# Design review: a helical minibinder for ribonuclease VapC

The target, bacterial ribonuclease VapC: MTAYFDTSAAVKLVIAEPGSSEAELIWRDARRVVSSVLIYPESRAALKRARRERRLTDTQLRLAITEFEGLWARVDRVGVSSVLATRAGVLAHDHDLRGYDAVHLASAESIAWPDVVFVGADRDLCDAARRLGLAVARLPRR

The starting binder, 64 residues long: MSEFAKAFFALVFNVNAWYKKNGKDAKISKEDFLKLFKEYEDVFKKYAGDGLEKLYDSLYNMFV

The site on the target combines a helical stretch carrying E22, L25, I26 and D29, the N-terminal M1, and a run of strand and loop that includes D115, V117 and G133 to P140. Target arginines R123, R130 and R131 lie on a nearby helix. The starting binder meets this surface with its first helix, the loop that follows, and the end of its third helix.

All structures and effects described here are predictions from a structural model, plausible but untested by experiment. Each round mutates the working design, meaning the best one so far, and is compared with it. Residues belong to the binder unless assigned to the target.

## Round 1: N61I

N61, near the end of helix 3, hydrogen-bonds through its backbone to target R138. When introduced into this binder, N61I is predicted to impair binding, and it is set aside.

I61 keeps the backbone bond, so the contacts do not explain the decline. A greasy, β-branched side chain may suit this helix end less well than a small polar one.

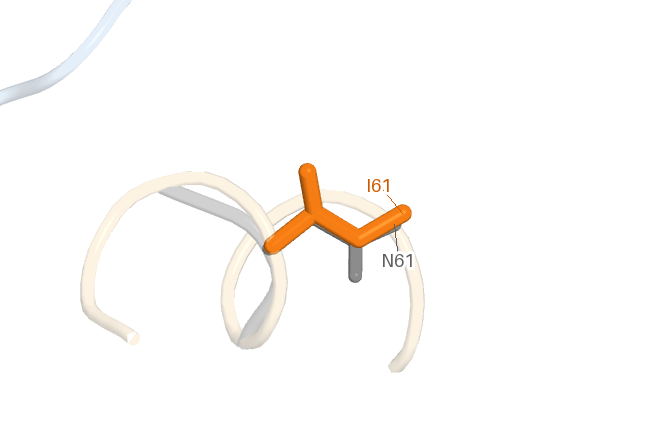
N61I, with no target residue near enough to draw; close-ups show the old side chain in gray, the new one in orange and target residues in blue. Throughout, dashed lines are the polar contacts of just the one model drawn; the discussion ignores those that don't recur across predictions.

## Round 2: A5F+F8R

Both positions are on helix 1, where A5 rests against target D29 and F8 against target I26. The A5F+F8R variant is predicted to associate far less readily than the working design, and it is dropped.

The model finds no reliable placement for it. A bulky ring may crowd the aspartate, and arginine brings a charge to a hydrophobic contact, but the two effects cannot be separated.

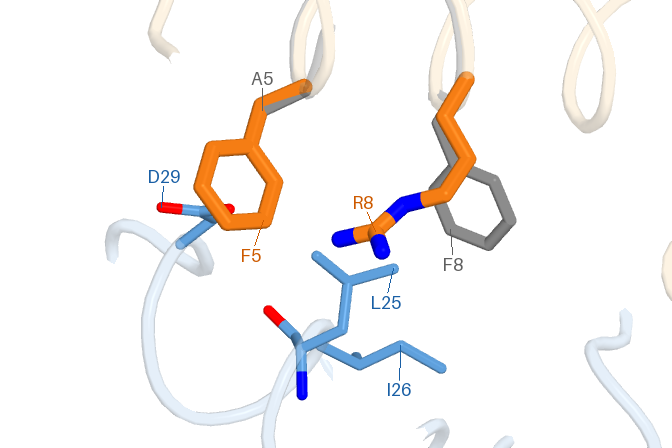
A5F+F8R laid onto the earlier design's pose, with target L25, I26 and D29.

## Round 3: Y19H+K24R

Y19 on helix 1 lies against target R130, and K24 in the following loop against target R131. With Y19H+K24R, the binder is expected to hold the target about as firmly as before, so the working design stands.

H19 still meets target R130. R24 makes a backbone hydrogen bond to that arginine and touches target R131 and G133, while K20 loses its contact with target G133. Gains and losses may cancel.

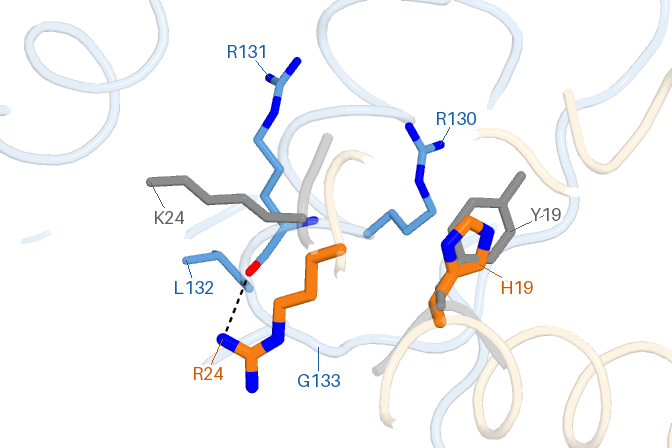
Y19H+K24R beside target R130, R131, L132 and G133.

## Round 4: N61T+M62D

N61 makes its backbone bond to target R138. M62 touches target E22, A137 and R138, and shares a backbone-to-backbone hydrogen bond with that arginine. Once N61T+M62D is made, the predicted interaction is badly undermined, and the pair is discarded.

No dependable binding mode remains. Aspartate would replace a long nonpolar chain with a negative charge near target E22, a plausible cause, though N61T may also contribute.

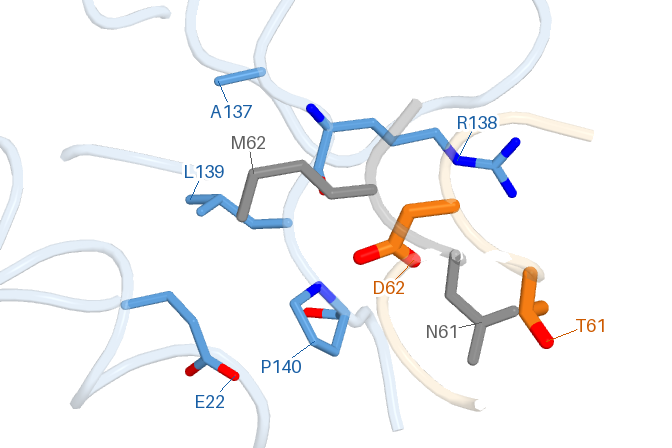
N61T+M62D with target E22, A137, R138, L139 and P140.

## Round 5: E53K

E53 sits on helix 3 and has no lasting contact with the target. E53K moves predicted binding in neither direction and is not adopted.

The lysine finds no steady partner either. Even a charge reversal seems to matter little at this position outside the interface.

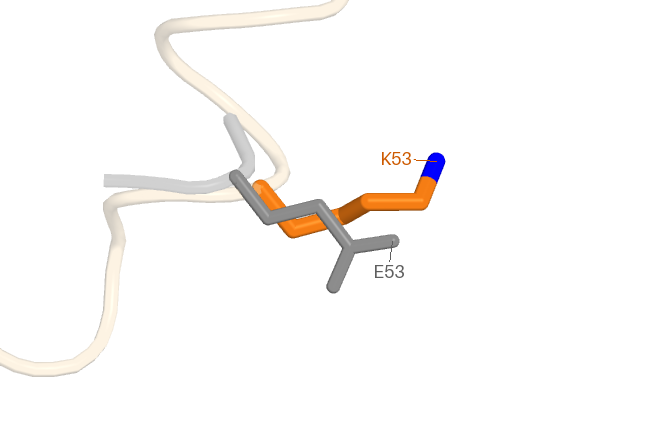
E53K, with no target residue close enough to be shown.

## Round 6: F9L+F63W

F9 on helix 1 contacts target M1, I26 and D29, while F63 at the end of helix 3 hydrogen-bonds through its backbone to target R130. Introducing F9L+F63W severely impairs predicted binding, and neither mutation is kept.

The complex can no longer be modelled with confidence. Leucine may cover too little of the surface that F9 spans, or tryptophan may be too large for position 63.

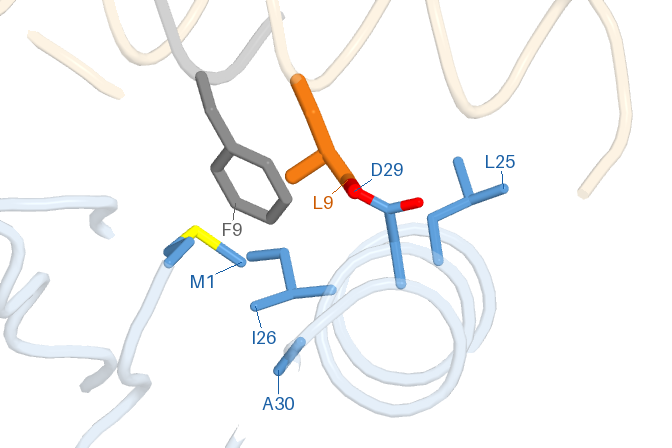
F9L among target M1, L25, I26, D29 and A30.

## Round 7: F13Y+D25Q

F13 on helix 1 nestles among target M1, D115, V117 and A135. D25, in the loop, forms a salt bridge with target R131. In the model, the F13Y+D25Q variant associates much less readily, so the working design stays.

Its position on the target is uncertain. Tyrosine adds a hydroxyl in a largely nonpolar setting, and glutamine removes the charge that the salt bridge needs. Either or both could be responsible.

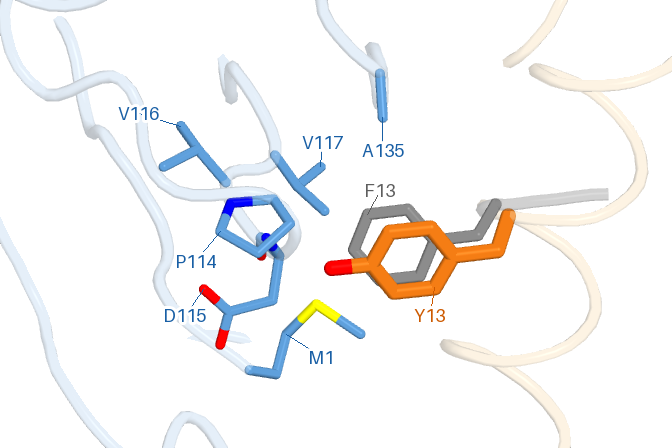
F13Y with target M1, P114, D115, V116, V117 and A135.

## Round 8: F9Y

The F9 ring lies across target M1, I26 and D29. With F9Y, the binder is predicted to hold the target far less firmly, and phenylalanine stays.

Y9 still touches target M1 and D29, but its packing against target I26 gives way to a hydrogen bond with that residue's backbone. S58 also gains a hydrogen bond to target E22. The new polar bonds apparently cannot make up for burying a hydroxyl and disturbing a close nonpolar fit.

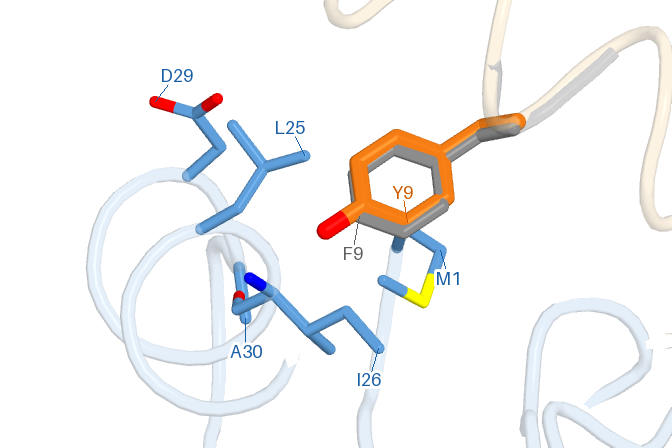
F9Y surrounded by target M1, L25, I26, D29 and A30.

## Round 9: N16S

N16 on helix 1 hydrogen-bonds to the backbone of target G133 and touches target A135. Once N16S is made, the computed interaction remains about as strong, and the mutation is not taken up.

Serine keeps the contact with target A135 but loses the hydrogen bond. K20 now bonds to the backbone of target G133, and K24 gains a backbone bond to target R131, so neighbors probably compensate.

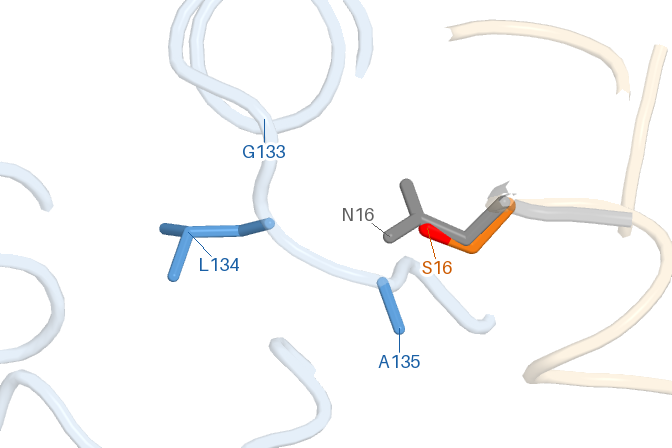
N16S next to target G133, L134 and A135.

## Round 10: K24L+S58K

K24 leans on target R131, and S58 on helix 3 only grazes target E22. K24L+S58K shifts predicted binding upward, and both mutations enter the working design.

L24 touches target R131 and G133 and makes a backbone hydrogen bond to target R130. K58 lies along target E22 and forms a salt bridge with it, while M62 loses contact with target A137. One mutation removes a positive charge beside arginines and the other places one beside a glutamate. Both make electrostatic sense, but their shares of the gain are unknown.

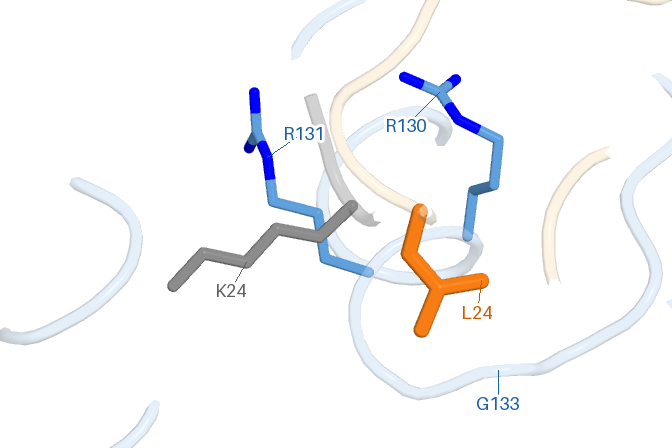
K24L alongside target R130, R131 and G133.

## Round 11: F8L+F9W

In the working design, F8 covers target L25 and I26, and F9 meets target M1, I26 and D29. When introduced together, F8L+F9W is predicted to impair binding greatly, and the pair is dropped.

The model gives no trustworthy arrangement of the complex. Both replacements are hydrophobic, which suggests that shape matters too: leucine may leave a gap, or tryptophan may overfill its space.

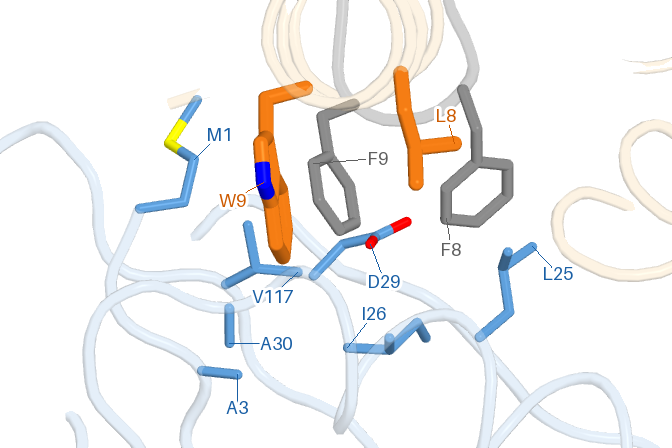
F8L+F9W with target M1, A3, L25, I26, D29, A30 and V117.

## Round 12: L24N

L24 contacts target R131 and G133, with its backbone bonded to target R130. The L24N variant is expected to associate less readily than the working design, so leucine remains.

N24 touches target R130 and R131 and bonds to the backbone of the latter, and F63 regains a backbone bond to target R130. However, position 24 loses its own bond to target R130 and its contact with target G133, and the D25 salt bridge to target R131 disappears. The short, polar side chain probably seats the loop less well.

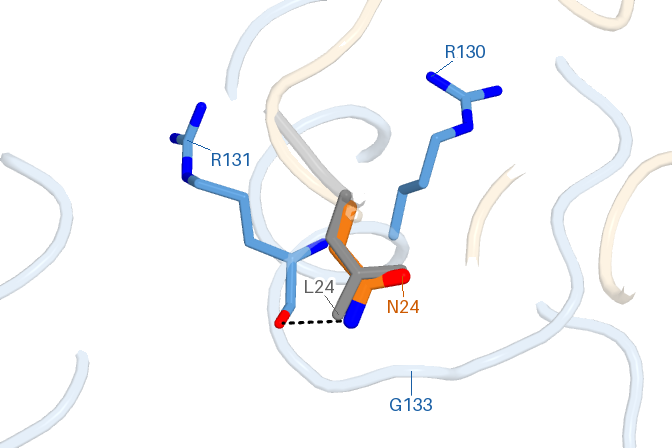
L24N near target R130, R131 and G133.

## Round 13: Y19F

Y19 rests its ring against target R130. With Y19F, the modelled binder holds the target less firmly, and tyrosine is retained.

F19 touches the same arginine and V64 gains a backbone bond to target R138, so the contacts offer no clear explanation. A ring bearing a polar group may be preferred here, which would also fit histidine being tolerated alongside K24R.

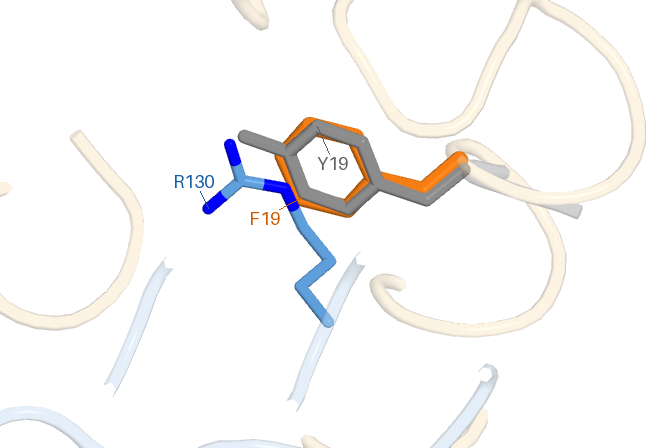
Y19F beside target R130.

## Round 14: V12L

V12, in the middle of helix 1, touches only target V117. Once V12L is made, the predicted interaction is strengthened, and the mutation joins K24L+S58K in the working design.

L12 reaches target A135 and A137 as well as V117. N16 gains hydrogen bonds to the backbone of target G133 and L134, and K58 meets target P140. A5 loses its contact with target D29, and V64 its backbone bond to target R123. The longer side chain likely fills space over the nonpolar strands that valine leaves open, and leucine also suits a helix better.

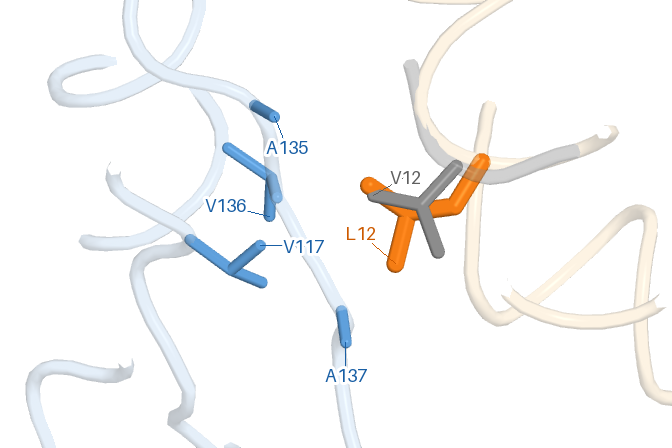
V12L over target V117, A135, V136 and A137.

## Round 15: N16Q

N16 now bonds to the backbone of target G133 and L134 and touches target A135. N16Q leaves predicted binding essentially level and is not carried forward.

Q16 keeps the bond to target G133 and the contact with target A135, but simply rests against target L134. F4 loses touch with target L25. As with serine, the position seems to accommodate a polar side chain of a different length.

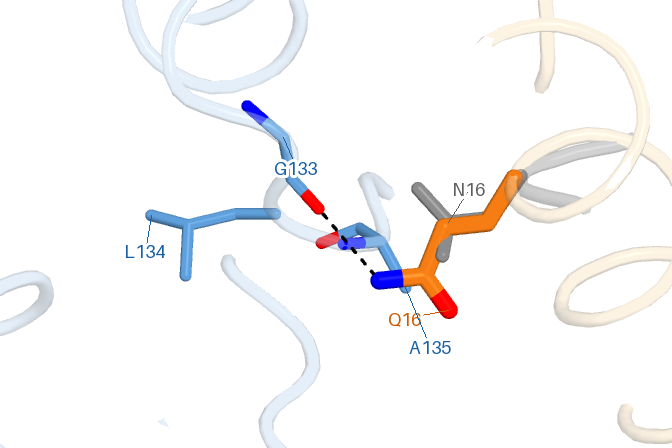
N16Q with target G133, L134 and A135.

## Round 16: F9I

F9 still spans target M1, I26 and D29. When introduced into the working design, F9I impairs computed binding, and it is set aside.

I9 reaches only target M1. A5 picks up target L25 and L12 picks up target V136, while K58 loses target P140. Isoleucine appears too short to bridge this patch. Together with F9Y, this points to a need for both the reach of a ring and a nonpolar tip.

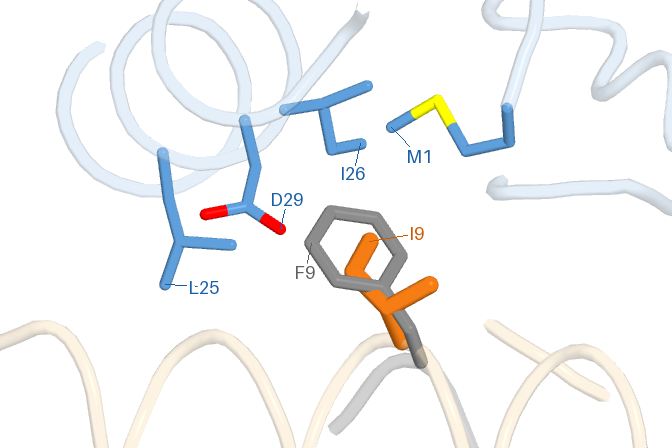
F9I with target M1, L25, I26 and D29.

## Round 17: N16Q+N61D

N16 bonds to the backbone of target G133 and L134 beside target A135, and N61 bonds through its own backbone to target R138. The N16Q+N61D variant is predicted to associate about as readily as the working design, which is unchanged.

Q16 makes the same contacts as in round 15, and D61 keeps the backbone bond without forming a salt bridge. Since N16Q alone is neutral, N61D is probably neutral too. Aspartate preserves the small, polar shape that isoleucine lacks.

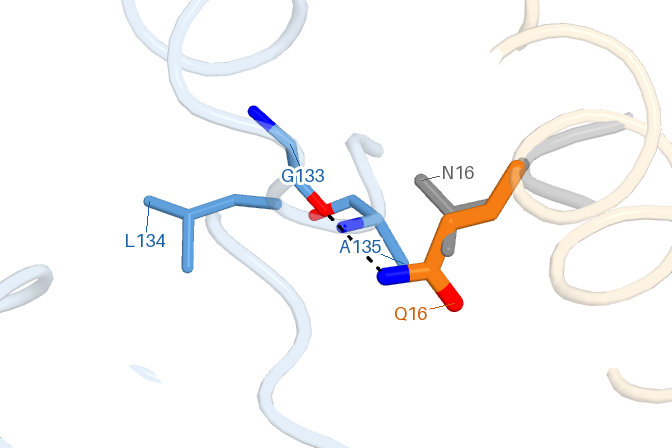
N16Q facing target G133, L134 and A135.

## Round 18: A5S+D42P

A5 now only brushes target L25 and D29, and D42 on helix 2 has no persistent target contact. With A5S+D42P, the binder is expected to hold the target about as firmly, and neither mutation is adopted.

S5 hydrogen-bonds to target D29, F9 gains target L25, and L12 gains target V136. P42 stays out of the interface. The new hydrogen bond may be worth little at an exposed edge, or proline may offset it by straining helix 2.

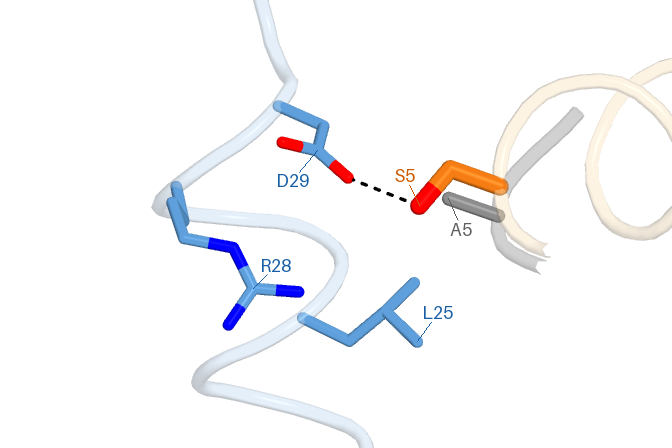
A5S near target L25, R28 and D29.

## The resulting design

The best design overall carries V12L+K24L+S58K. Its predicted binding is far better than that of the starting binder, and its interface is modelled with confidence.

Its sequence: MSEFAKAFFALLFNVNAWYKKNGLDAKISKEDFLKLFKEYEDVFKKYAGDGLEKLYDKLYNMFV

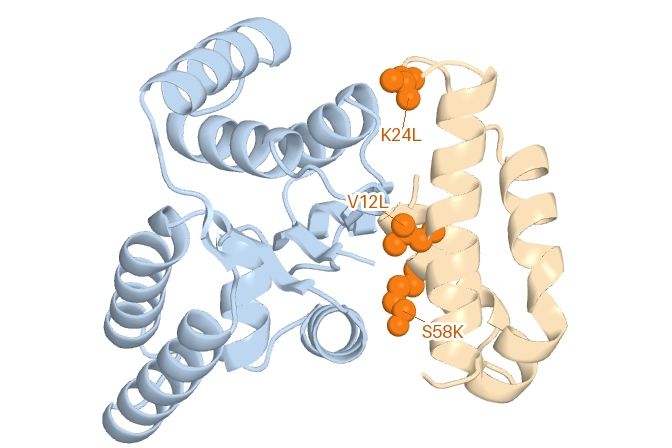
The whole final complex, with the target in pale blue, the binder in pale orange and the side chains that differ from the start as orange spheres.

## What this target wants from a binder

The predictions favor a hydrophobic face on helix 1. F4 and F8 cover target L25, with F8 extending to target I26. F9 bridges target M1, I26 and D29, while L12 and F13 cover the strand surface around target V117 and A135. Phenylalanine at 9 and leucine at 12 have the most direct support. The case for F8 and F13 rests on their contacts and on paired mutations.

Around that core, the model favors a polar side chain at 16 facing the backbone of target G133, tyrosine at 19 against target R130, and leucine at 24 beside target R131. On helix 3, it favors lysine at 58 opposite target E22, although that gain is seen only together with K24L. Position 61 appears best kept small and polar, and M62 supplies nonpolar contact with target P140 and a backbone pairing with target R138.

The predictions argue against tyrosine or isoleucine at 9, phenylalanine at 19, asparagine at 24 and isoleucine at 61. Charge at 8 or 62, a hydroxyl at 13 and bulk at 5 are also suspect, though each is tried only in a pair. Extra hydrogen bonds do not by themselves improve predicted binding here, and they are a poor trade when they cost a close nonpolar fit.